The target was a phosphohydrolase from Bacteroidota.

Target sequence: MNIDPIEIIKRFYSPSGLLYALLVKHSADVANLAVEVVRKHPELGADEQFVREAAMLHDIGVCRTDAPDIYCFGTEPYIRHGFLGAEMLREIGLPMHARVAERHTGTGLTPEVLAEKGIILPPGIYTPQSIEEKIVCFADKFFSKSNPDRMKSPDKIRKSMAKYGEESVKRWDDMYALFG

Starting minibinder sequence: SFEDMTLDELYEAIKERLERRARRRGESGSMSAEDEAALRRIVRTLFGDNFDLDLEEQSIVIEQLYRFLFR

Every structure and outcome described here came from computation, and none was measured experimentally.

## Design 1

With p.Leu55Pro, the binder was predicted to bind much more weakly than its parent, the starting sequence. Leu55, at the beginning of binder helix 3, had packed against target Ile70 and Tyr78, whereas the proline variant could not be placed reliably. Proline's short ring and constrained backbone probably suited this hydrophobic patch poorly.

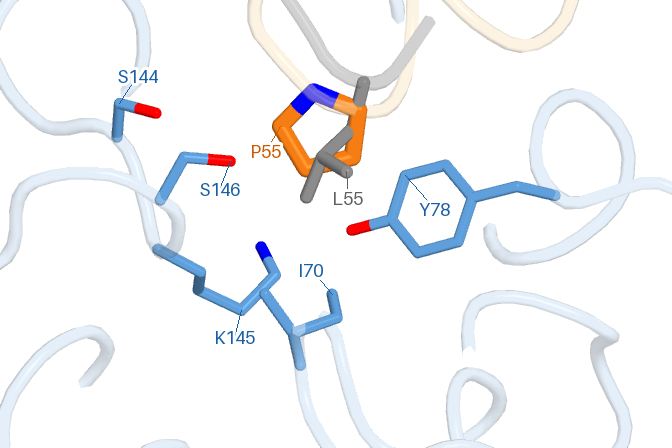
p.Leu55Pro near target Ile70 and Tyr78, with the old side chain gray, the new one orange and target residues blue. Dashes in these pictures mark polar contacts in a single prediction; the text counts only contacts that most of the models share.

## Design 2

The swap p.Arg71Gln left predicted binding essentially unchanged and was not kept. Neither side chain made a lasting target contact from the binder's C-terminus, so the charge there appeared dispensable.

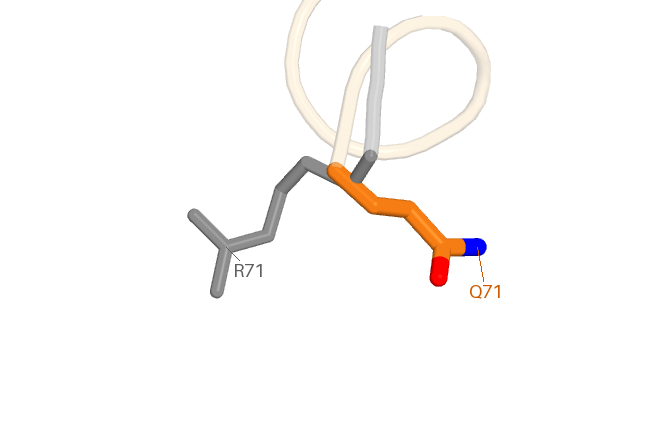
p.Arg71Gln, with no target residue near enough to draw.

## Design 3

Combining p.Leu55Tyr and p.Glu63Ile gave much weaker predicted binding. In the parent's helix 3, Leu55 lay against target Ile70 and Tyr78, and Glu63 against target Pro77. No dependable arrangement emerged for the variant. Tyrosine's bulk or the loss of glutamate could have been responsible, but the two were not separated.

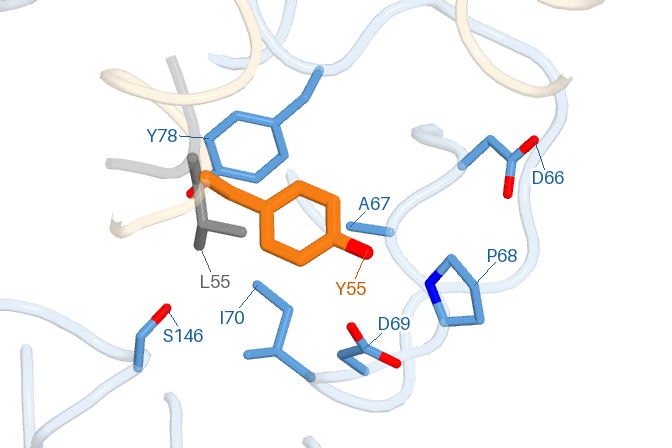
p.Leu55Tyr among target Asp66, Pro68, Ile70 and Tyr78.

## Design 4

A design carrying p.Arg21Trp and p.Ser59Met was predicted to bind far more weakly. Binder Arg21, in helix 1, had only grazed target Pro77, while Ser59, in helix 3, nestled against target Tyr78 and Ile79 and hydrogen-bonded to their backbone. The variant's placement was uncertain. Methionine, larger and lacking a hydroxyl, was the likelier cause, although tryptophan may have contributed.

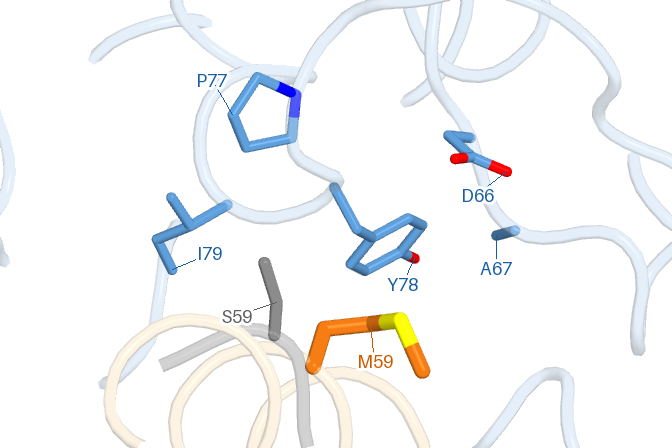
p.Ser59Met beside target Pro77, Tyr78 and Ile79.

## Design 5

The helix 1 swap p.Arg24His was predicted to bind much more tightly, and this design became the parent. Arginine had formed a salt bridge with target Asp66, hydrogen-bonded to the Gly74 backbone and touched Thr75. Histidine simply packed against Asp66 and Thr75. Elsewhere in the binder, Arg20 gained packing against Asp66, and Ser1 lost a backbone hydrogen bond to target Asp69. A compact ring may have fitted this target loop better, though the contacts did not readily explain so large a gain.

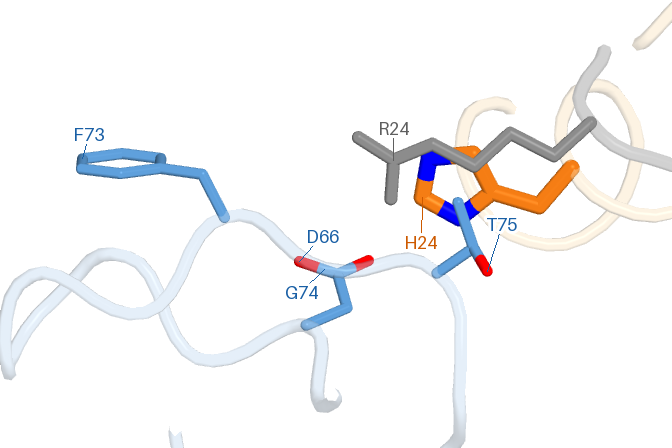
p.Arg24His next to target Asp66, Gly74 and Thr75.

## Design 6

On the new parent, p.Leu55Pro sharply weakened predicted binding. Leucine's packing against target Ile70 and Tyr78 again gave way to an unreliable model, suggesting that His24 could not compensate for this swap.

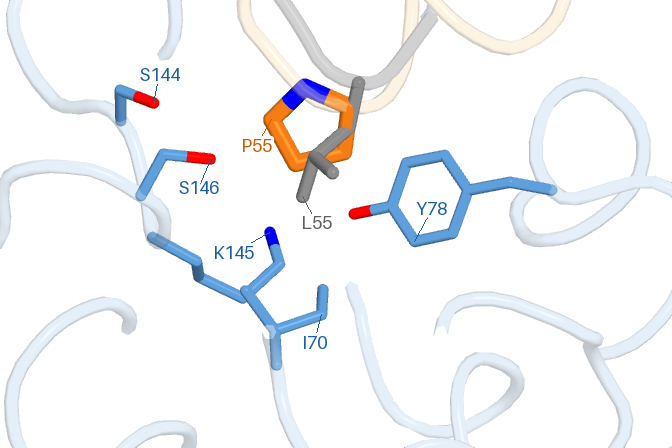
p.Leu55Pro with target Ile70, Tyr78 and Ser146.

## Design 7

Together, p.Phe2Trp and p.Glu56Asp were predicted to make the binder bind more tightly, and both were carried forward. Position 2, in the binder's N-terminal loop, had no stable target contact before or after. In helix 3, Glu56 had packed against target Tyr78, Ile79, His81 and Thr105 and hydrogen-bonded to Tyr164, but it also lay near the like-charged Asp140. The shorter aspartate retained only the Tyr78 and Ile79 contacts, and binder Asp54 lost its hydrogen bond to target Ser160. Reduced repulsion from Asp140 was a plausible explanation, but neither swap was tested alone.

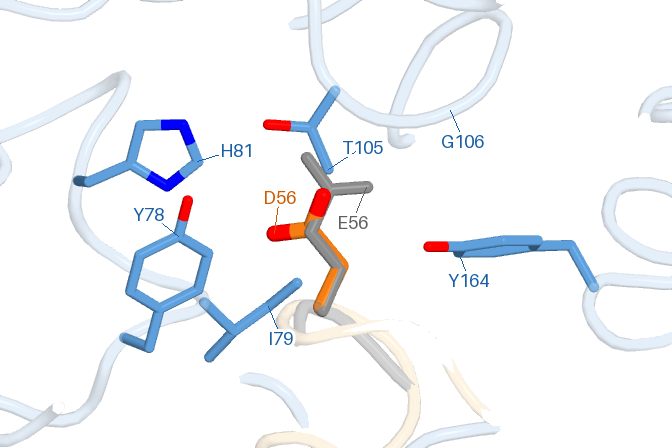
p.Glu56Asp amid target Tyr78, Ile79, His81, Thr105 and Tyr164.

## Design 8

Pairing p.Arg25Asp with p.Leu55Pro produced a large drop in predicted binding. Binder position 25 had no persistent target contact with either residue, and Pro55 still touched target Ile70 and Tyr78. In helix 1, Arg17 gained packing against target Pro68, but Arg20 and His24 lost theirs against Asp66, as did Arg21 against Pro77. The earlier proline designs made that swap the main suspect.

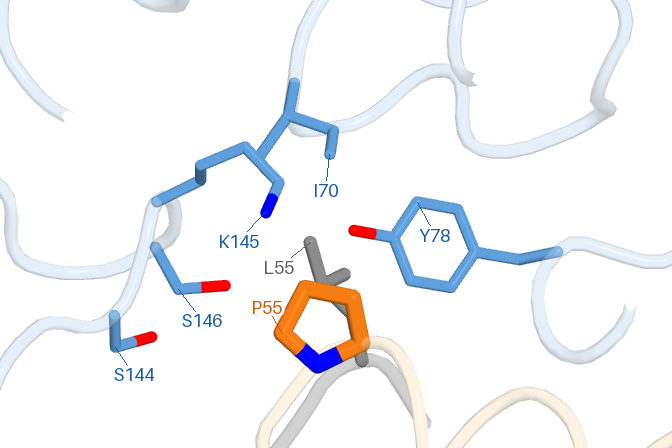
p.Leu55Pro alongside target Ile70, Tyr78 and Lys145.

## Design 9

Introduced alone into the same parent, p.Leu55Pro was predicted to bind much more weakly. The binder shifted, and proline made no consistent contact where leucine had met target Ile70 and Tyr78. Binder Arg20 and His24 stopped packing against target Asp66, and Gln64 lost its hydrogen bond to the target's Lys117 backbone. Leu55 therefore seemed to help seat both helices.

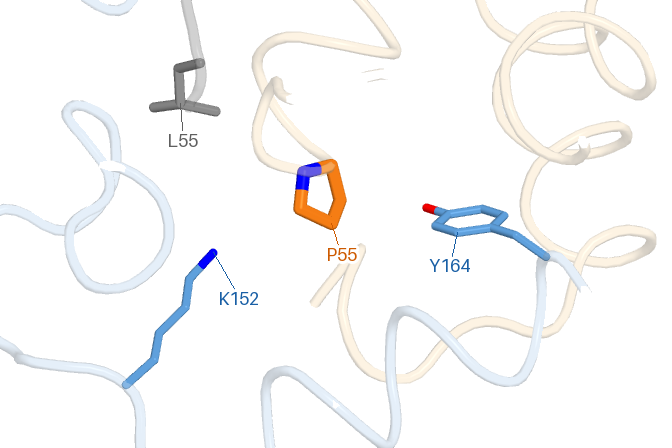
p.Leu55Pro with target Lys152 and Tyr164, showing the old binder superimposed on the new pose.

## Design 10

Predicted binding was about the same after p.Ser1Gly, and the parent was retained. By this stage the binder's first residue made no regular target contact, whether serine or glycine.

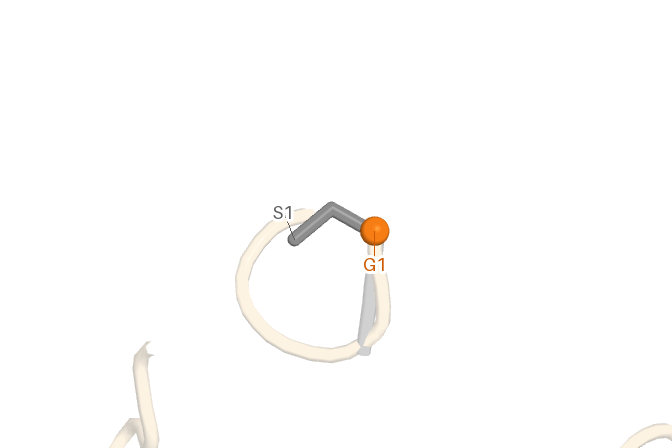
p.Ser1Gly, with no target residue within drawing distance.

## Design 11

The p.Ser59Leu design was predicted to bind far more weakly. Binder Ser59 had packed against target Tyr78 and Ile79 and hydrogen-bonded to their backbone, and with leucine no credible complex was obtained. Taken with the methionine in design 4, this suggested a tight site that needed a small hydrogen-bonding side chain.

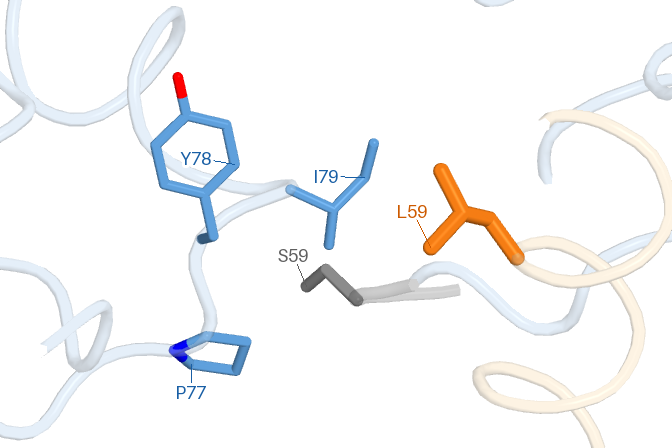
p.Ser59Leu near target Pro77, Tyr78 and Ile79, with the variant overlaid on the earlier design's pose.

## Design 12

The swap p.His24Tyr made little difference to predicted binding, so histidine stayed. Both binder rings packed against target Asp66 and Thr75. Tyrosine lacked the hydrogen bond to the Thr75 backbone that histidine made in this parent, implying that ring packing mattered more than that bond.

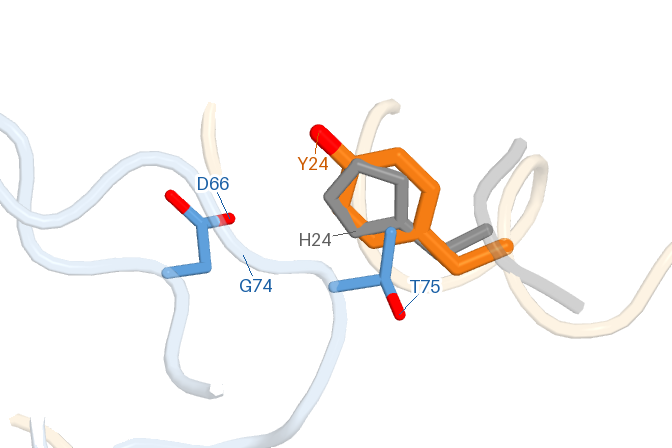
p.His24Tyr beside target Asp66, Gly74 and Thr75.

## Design 13

With p.Glu63Gln, the binder was predicted to bind more weakly. Glutamine preserved the packing against target Pro77, but the neighboring binder Gln64 lost its hydrogen bond to the target's Lys117 backbone. The negative charge may have helped position helix 3, although no salt bridge accounted for this.

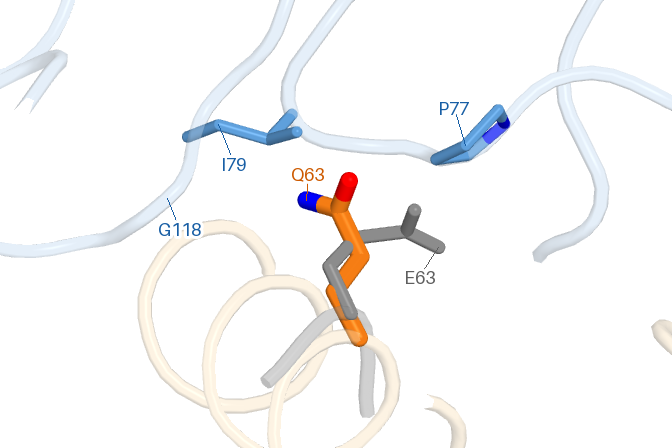
p.Glu63Gln near target Pro77, Ile79 and Gly118.

## Design 14

Introducing p.Arg20Gly weakened predicted binding. Binder Arg20 had packed against target Asp66 and Pro68 and formed a salt bridge with Asp66. Glycine supplied none of this and may also have loosened helix 1. New packing between binder Arg17 and Pro68 apparently did not make up the difference.

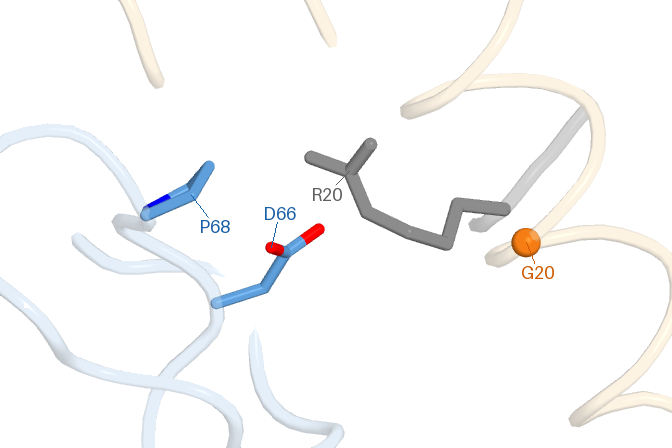
p.Arg20Gly opposite target Asp66 and Pro68.

## Design 15

The combination of p.Leu55Pro and p.Gln64Glu was predicted to bind more weakly. Binder Pro55 touched target Ser146 as well as leucine's partners, Ile70 and Tyr78. Glu64 replaced glutamine's backbone hydrogen bond to target Lys117 with a salt bridge to that residue, while binder Ile60 lost contact with target Ile119. The decline was smaller than with proline alone, perhaps because of the salt bridge, but Glu64 was never tested with Leu55.

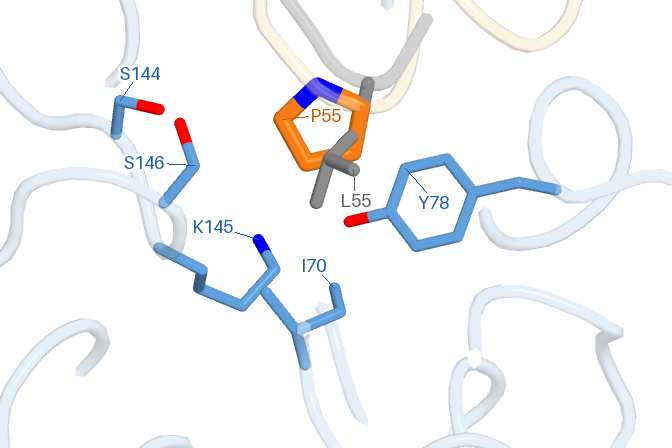
p.Leu55Pro next to target Ile70, Tyr78 and Ser146.

## Design 16

Charge reversal by p.Glu57Lys, in binder helix 3, gave weaker predicted binding. Lysine kept the hydrogen bond to target Ser160 and packed against Ser160, Lys163 and Tyr164, but glutamate's salt bridge to Lys163 was gone. Binder Asp54 also lost its salt bridge to target Lys152. A positive charge probably suited this lysine-rich surface poorly, despite the added packing.

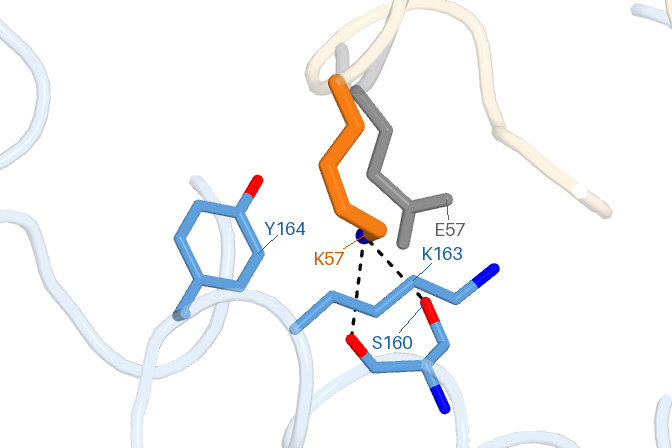
p.Glu57Lys facing target Ser160, Lys163 and Tyr164.

## Final design

Design 7 was the best overall. It carried p.Phe2Trp, p.Arg24His and p.Glu56Asp, had a confidently modelled interface, and was predicted to bind much more tightly than the starting binder.

Final sequence: SWEDMTLDELYEAIKERLERRARHRGESGSMSAEDEAALRRIVRTLFGDNFDLDLDEQSIVIEQLYRFLFR

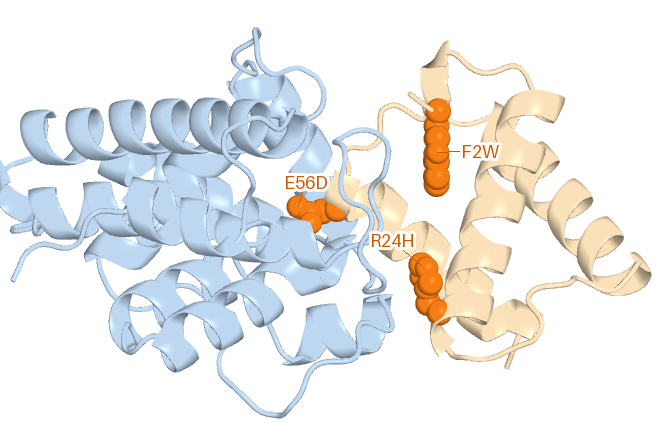
The whole final complex, with the target pale blue, the binder pale orange and side chains that differ from the start as orange spheres.

The predictions favored an interface built on binder helix 3, with leucine at 55 against target Ile70 and Tyr78, and a small hydrogen-bonding serine at 59 against the Tyr78 and Ile79 backbone. Binder Ile60 added hydrophobic packing but was never varied. Glutamate was preferred at 63, beside target Pro77, and at 57, where it joined binder Asp52 and Asp54 in pairing with target lysines. The shorter acid at 56 was favored only tentatively, having arrived with Trp2.

In helix 1, the predictions favored arginine at 20 for target Asp66, and a histidine or tyrosine ring at 24 against Asp66 and Thr75. The binder's termini tolerated the swaps tried. Proline at 55, large hydrophobic side chains at 59, lysine at 57, glutamine at 63 and glycine at 20 were all disfavored.